# Side-chain swaps at a nanobody interface with a Dyadobacter protein

## The sequences and the site

The target is a carboxypeptidase-like regulatory domain-containing protein from Dyadobacter, possibly one domain of it: MHLLTIIHLQSCFLKQDRTTTVYGTITDQNGEPVDSILVTAQGSKHVKYEIFDEAFTDETGHYELVADVPRQAHSVNVVIPFSLNKNPKFGKHFKDYLVFKNEIRTLNCCNLDIGGKTRYDFQLIAK

The starting binder is a nanobody of 122 residues: QVQLVESGGGLVQAGGSLRLSCAASGRTSDIISMGWFRQAPGKERDIVAAINWKRDRTYYADSVKGRFTISRDNAKNTVYLQMNSLKPEDTAVYYCNALGLYDSNGQLYDSWGQGTQVTVSS

Backbone model:
Amino acid sequence: MHLLTIIHLQSCFLKQDRTTTVYGTITDQNGEPVDSILVTAQGSKHVKYEIFDEAFTDETGHYELVADVPRQAHSVNVVIPFSLNKNPKFGKHFKDYLVFKNEIRTLNCCNLDIGGKTRYDFQLIAK
Amino acid sequence: QVQLVESGGGLVQAGGSLRLSCAASGRTSDIISMGWFRQAPGKERDIVAAINWKRDRTYYADSVKGRFTISRDNAKNTVYLQMNSLKPEDTAVYYCNALGLYDSNGQLYDSWGQGTQVTVSS
């Protein structure tokens, strides 16, 4: 009994999960969904950046990223890359965006809770 | 660093098929996903399809859904684009690249090969 109890407790300690999920919708200034926008989940480990997951938005403007965040990473952010070559639809047509965290407008973009699930929506601002 | 070589392009009649290959070499362990892009004459480069290197996730542009299939062989560090029911509008130079990858200096890796020409005649 005592030994089995100790084994169960050790198993609980080993189940810490750093899987981090971010999801949401990207729209234009008319509220219409914007497909084909690259979104990345990335973080810093001291002096280098690392991308943990990335995806393009679908026809409904929806995206979902599931990042396996390593122990060495201290932060994770969701980012829309400003790259004409890798994110061409964004680079061609848009210059900025408004950010909504859990449906509330925020100016503090865009940390994720490591091990949690966060909704970030973006409204793109045309050039 | 990372080297990407596209192949498999050619001339084909409308309705035909082609299979493109993209072989990656060098420091490939940090690749998260690969994309196929295309650039038609007088147009900017656009995303065609993308595949996650680890997860079962793909992306297709609306213009190719149902006709193109992206796949990967991780043992060979190779990504494929099966192109079926080809249309003249698919005529372009096709490029592959990693979507997100930082080099050792913390800069976004953004080096492109010469691509492979696909020409679809009507």

Numbering runs sequentially along each chain and follows no antibody scheme. All structures and outcomes here are computed, and none has been tested by experiment.

The site spans several target strands, where acidic Asp53, Glu54 and Asp68 lie among hydrophobic Leu38, Ile51 and Phe56, and a loop bearing Asn85 and Lys86. The nanobody meets it with all three CDR loops and part of its framework. Each design is made from the best so far, called the working design, and compared with it.

## CDR2 and the base of CDR3

The first design combines Arg55Tyr in CDR2 with Leu108Phe in CDR3, and predicted affinity is much lower. Binder Arg55 forms salt bridges with target Asp53 and Asp68 and a hydrogen bond to the Val66 backbone, whereas Leu108 has no stable contact. The variant cannot be placed reliably on the target. Losing a positive charge between two carboxylates is a plausible cause, though the swaps are not separated.

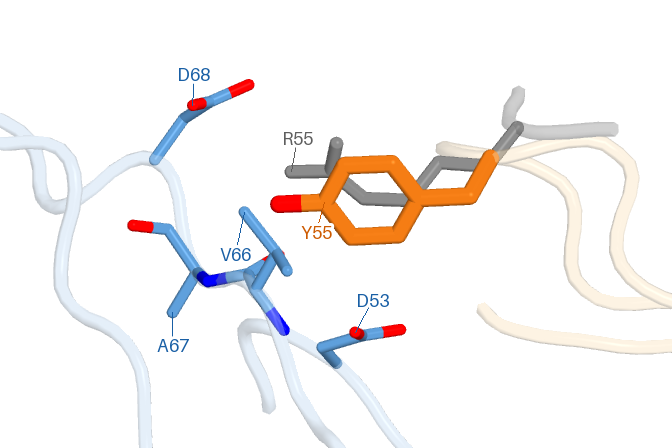
Arg55Tyr on the earlier pose near target Asp53, Val66 and Asp68, with the old side chain gray, the new one orange and target residues blue. Throughout, dashed lines are the polar contacts of just the one model drawn; the text follows the consensus of the predictions, so the two can differ.

Ala98Tyr, in CDR3, is predicted to be helpful and enters the working design. Both residues hydrogen-bond to target Lys86 through their backbone. The ring adds no target contact, so the contacts leave the gain unexplained.

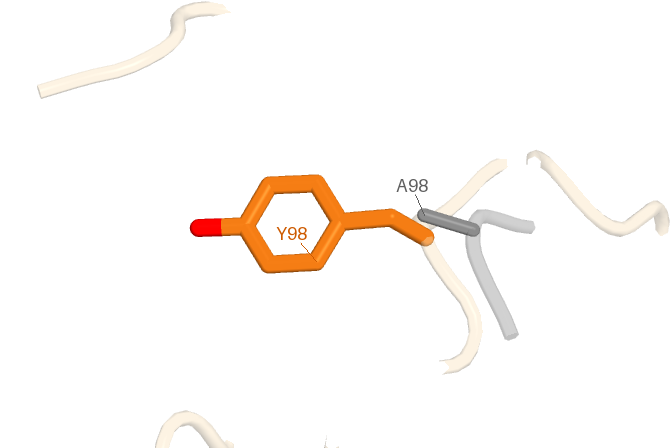
Ala98Tyr, with no target residue close enough to be drawn.

With Tyr59Arg in CDR2, predicted affinity is far lower. The tyrosine rests against target Ser36 and Phe56, and arginine keeps only Phe56. Binder Ser33 also loses its backbone hydrogen bond to target Glu54, although new contacts form with Lys86 and Ile51. A flat ring probably suits this surface better than a flexible, charged chain.

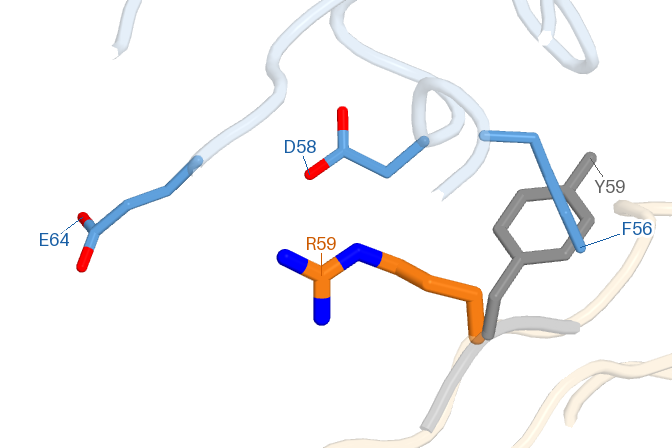
Tyr59Arg near target Phe56, Asp58 and Glu64, with the old binder laid onto the new pose.

Arg57Tyr in CDR2 and Leu99Met in CDR3 are together predicted to be very harmful. Tyr57 stays against target Ala55 and bonds to the Phe56 backbone, but gives up the arginine's salt bridge with Asp53 and its bond to the Glu54 backbone. Met99 adds Phe56 to the leucine's contact with Glu54. Binder Arg55 also lets go of Val66, and Ser33 loses its bond to Glu54. The weakened polar network may account for the result, but either swap could contribute.

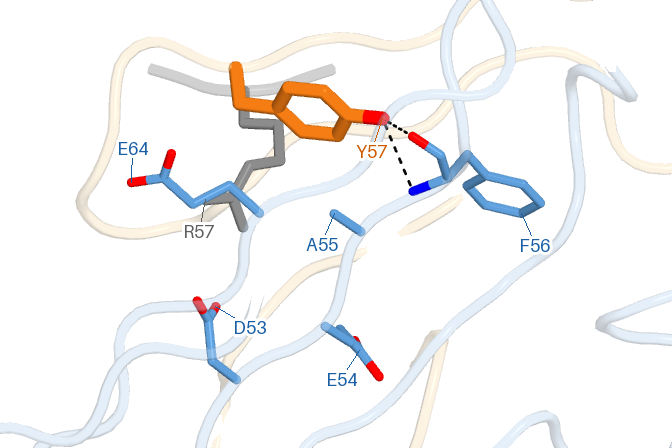
Arg57Tyr beside target Asp53, Glu54, Ala55 and Phe56.

Predicted affinity is also lower with Arg57Lys alone. Lysine retains the charge but only grazes target Ala55, losing the links to Asp53 and Glu54, and binder Arg55 again releases Val66. The position seems to need arginine's guanidinium group, which can donate hydrogen bonds in several directions at once.

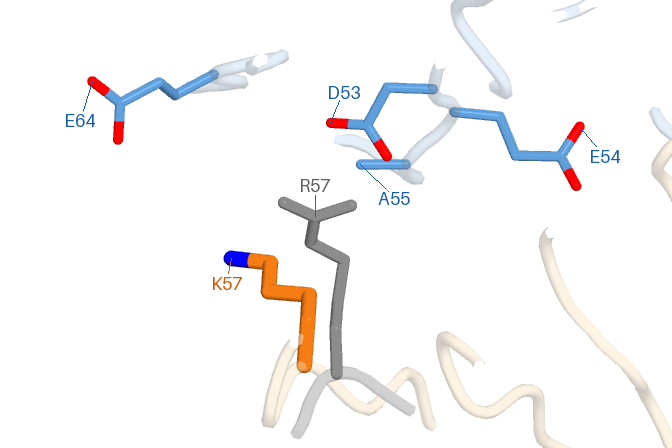
Arg57Lys beside target Asp53, Glu54 and Ala55.

## Hydrophobic positions across the loops

Pairing Ile32Val in CDR1 with Tyr59Phe in CDR2 gives higher predicted affinity, and both swaps are carried forward. Val32 lies against target Ile51, Asp53 and Glu54 as isoleucine did, and Phe59 keeps the ring on Ser36 and Phe56. The hydroxyl at position 59 thus appears dispensable, but the unchanged contacts neither explain the gain nor assign it to one swap.

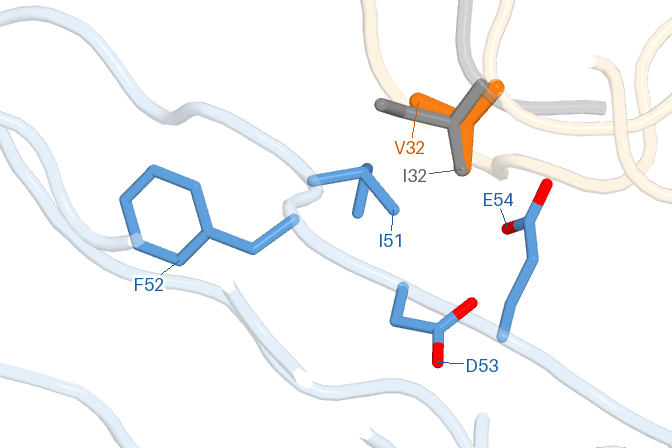
Ile32Val beside target Ile51, Phe52, Asp53 and Glu54.

Tyr98Leu is predicted to be helpful and joins the working design. The backbone bond to target Lys86 persists, with no new side-chain contact. Since tyrosine and leucine both improve on alanine, a larger side chain may help to seat CDR3, although the contacts cannot confirm this.

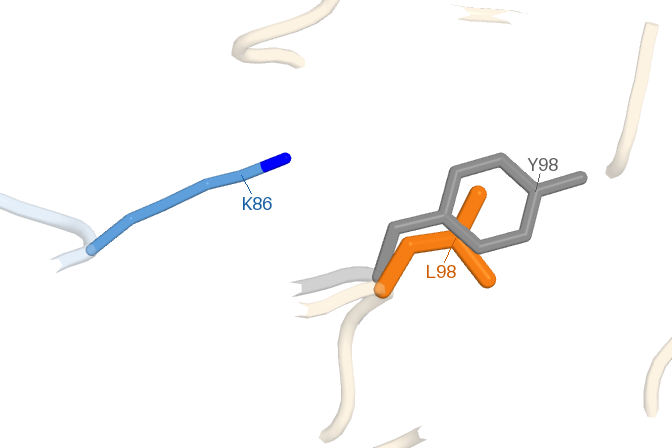
Tyr98Leu beside target Lys86.

Leu108Ile leaves predicted affinity essentially unchanged and is not adopted. Neither isomer holds a lasting contact with the target. Elsewhere, binder Asp62 comes close to the like-charged target Glu59, at no evident cost.

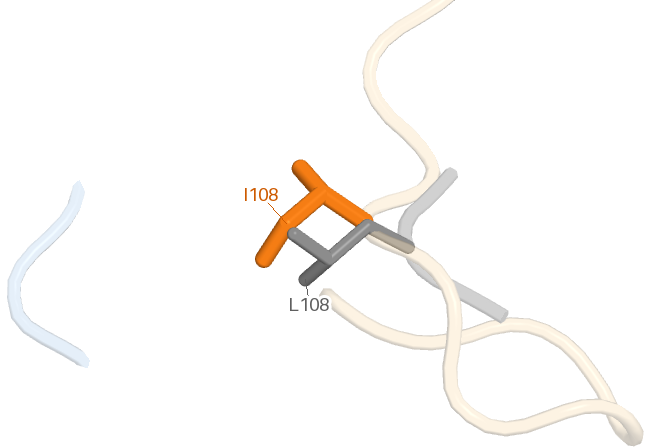
Leu108Ile, with no target residue within drawing range.

For Leu99Phe, predicted affinity is much lower. Leucine fits against target Leu38, Glu54 and Phe56, and phenylalanine keeps all three while also reaching Lys86. Further contacts appear with Gln42, Asn85 and Lys86, but binder Ser33 loses its backbone bond to Glu54. The rigid ring may be too bulky here, shifting the loops in a way that extra contacts do not repay.

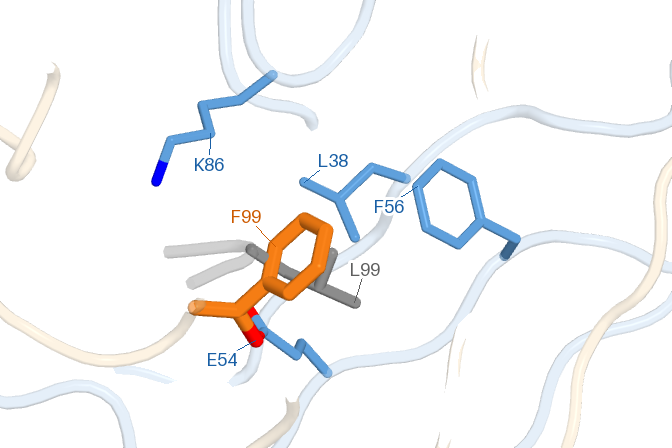
Leu99Phe among target Leu38, Glu54, Phe56 and Lys86.

A design with Trp53Leu in CDR2 and Leu108Ile is predicted to be harmful. Neither position contacts the target steadily before or after, yet binder Ser33 loses its bond to Glu54 and Arg57 leaves Ala55. Because Leu108Ile is neutral alone, Trp53Leu is the likelier cause, perhaps because the tryptophan supports the neighbouring loops.

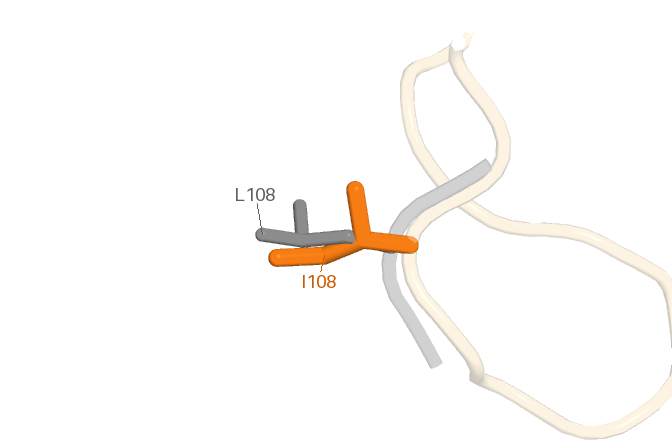
Leu108Ile in this paired design, with no target residue near enough to show.

## Around target Glu54 and Lys86

Ser33Asp in CDR1 with Asn105Leu in CDR3 makes predicted affinity far lower, and no dependable binding mode emerges. Binder Ser33 sits against target Glu54 and bonds to it through the backbone, while Asn105 has no regular partner. Aspartate would put one carboxylate beside another, a likely source of repulsion, though the second swap cannot be excluded.

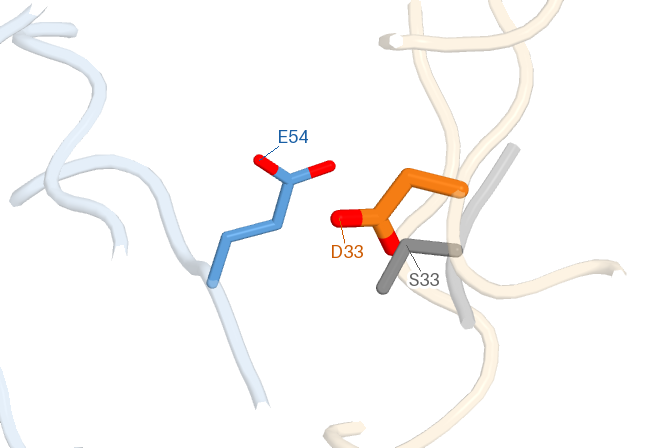
Ser33Asp beside target Glu54.

Leu99Trp and Asn105Tyr, both in CDR3, are likewise predicted to be very harmful, and the position of the binder becomes uncertain. Asn105 has no steady contact to lose, but tryptophan must fit where leucine meets target Leu38, Glu54 and Phe56. Crowding would agree with the phenylalanine result, although this design does not isolate it.

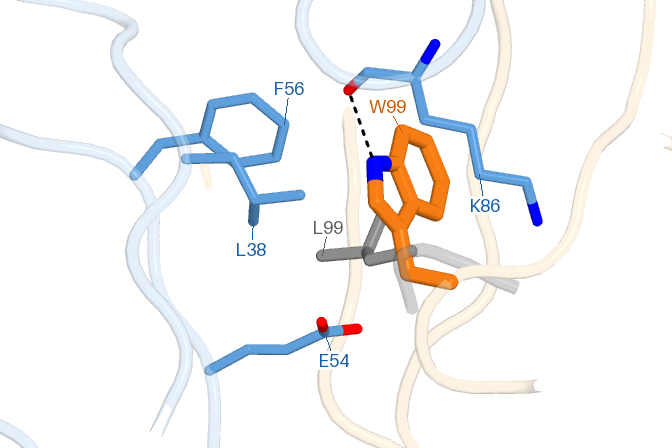
Leu99Trp among target Leu38, Glu54, Phe56 and Lys86.

Predicted affinity is lower when Gly100Asn and Asp110Glu are made together in CDR3. The Gly100 backbone bonds to target Glu54 and Lys86, and asparagine retains only the Lys86 bond. Asp110 hydrogen-bonds to target Asn85, which the longer glutamate no longer does. Glycine's flexibility and aspartate's short reach may each matter.

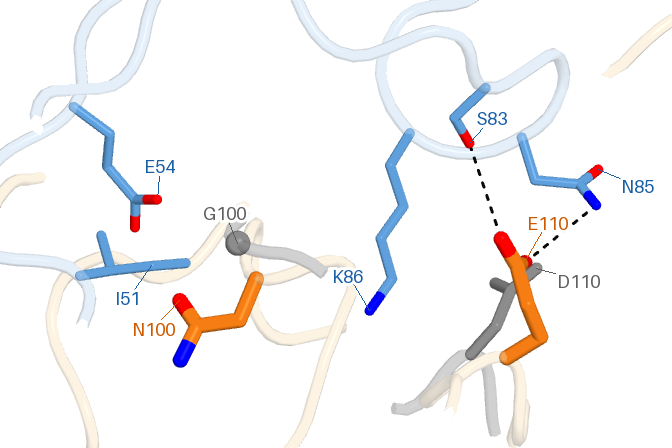
Gly100Asn and Asp110Glu near target Ile51, Glu54, Asn85 and Lys86.

Leu99Arg is predicted to be strongly harmful. Arginine remains against target Glu54 but leaves Leu38 and Phe56, and it brings its positive charge close to Lys86. Binder Val32 and Ser33 lose contacts with Glu54, and Leu98 loses its bond to Lys86, while new contacts form elsewhere. Lost hydrophobic packing and charge repulsion probably both contribute.

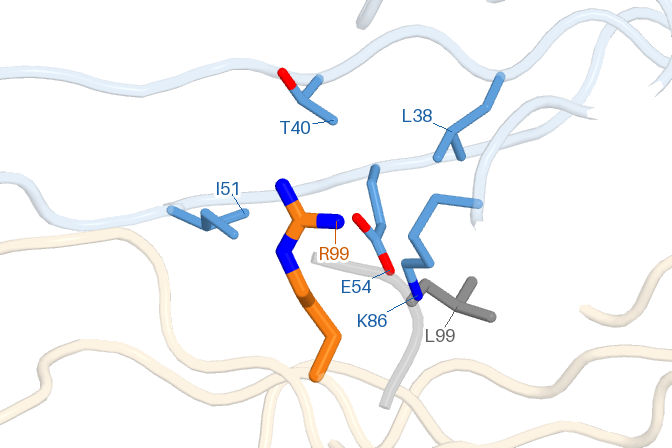
Leu99Arg near target Leu38, Glu54 and Lys86, with the old binder laid onto the new pose.

With Leu101Gln and Leu108Ile in CDR3, predicted affinity is higher, and the pair passes into the working design. Leu101 lies against target Pro81, Ser83 and Lys86, whereas Gln101 contacts Ile51, and Ile108 now brushes the three residues that Leu101 vacates. Binder Asn97 and the Leu99 backbone engage Lys86, and Tyr102 gains a hydrogen bond to Gln42. As Leu108Ile is neutral alone, the glutamine probably drives this rearrangement, possibly with help from the isoleucine.

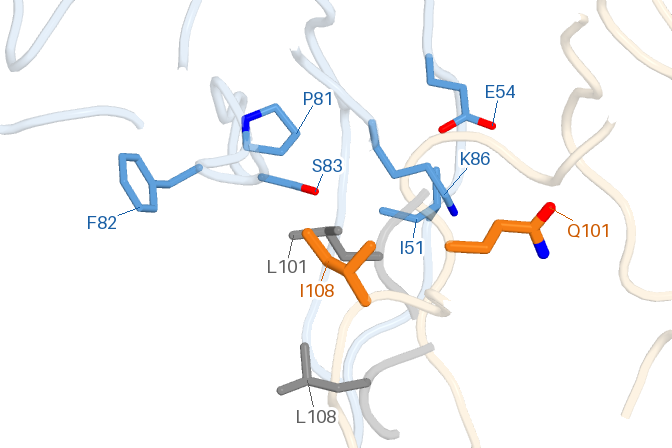
Leu101Gln and Leu108Ile near target Ile51, Pro81, Ser83 and Lys86.

Ser33Ile gives much lower predicted affinity. The serine touches and hydrogen-bonds to target Glu54, and with isoleucine the binder finds no convincing placement. Together with the aspartate design, this suggests that there is room only for a small, uncharged, polar side chain.

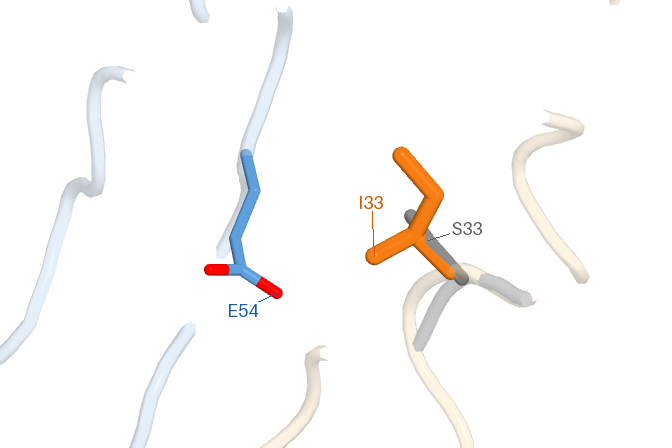
Ser33Ile beside target Glu54.

## What the target wants from a binder

The best design overall carries Ile32Val, Tyr59Phe, Ala98Leu, Leu101Gln and Leu108Ile. Its predicted affinity is much higher than that of the start, and its interface is modelled with confidence.

Its sequence is: QVQLVESGGGLVQAGGSLRLSCAASGRTSDIVSMGWFRQAPGKERDIVAAINWKRDRTFYADSVKGRFTISRDNAKNTVYLQMNSLKPEDTAVYYCNLLGQYDSNGQIYDSWGQGTQVTVSS

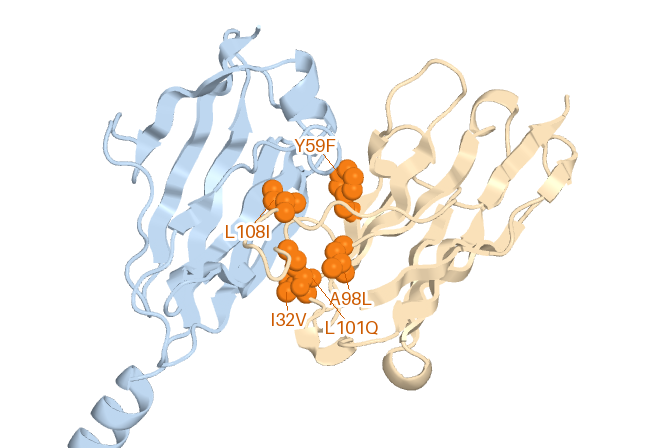
The final complex, with the target pale blue, the binder pale orange and the side chains that differ from the start as orange spheres.

The predictions favor arginines at binder positions 55 and 57, facing the acidic patch of target Asp53 and Asp68, and even lysine falls short at 57. Target Phe56 is best met by an aromatic ring at 59 and by leucine at 99, which also covers Leu38. Target Glu54 calls for small neighbours, namely Ser33 and Gly100. On the target loop, Lys86 takes backbone bonds from CDR3 and Asn85 pairs with binder Asp110. Leucine is preferred at 98, while Val32, Gln101 and Ile108 are supported only as members of paired swaps.

The predictions argue against large rings or positive charge at 99, arginine at 59, and bulk or negative charge at 33. Binder Trp53 also seems worth keeping, although it makes no steady contact with the target.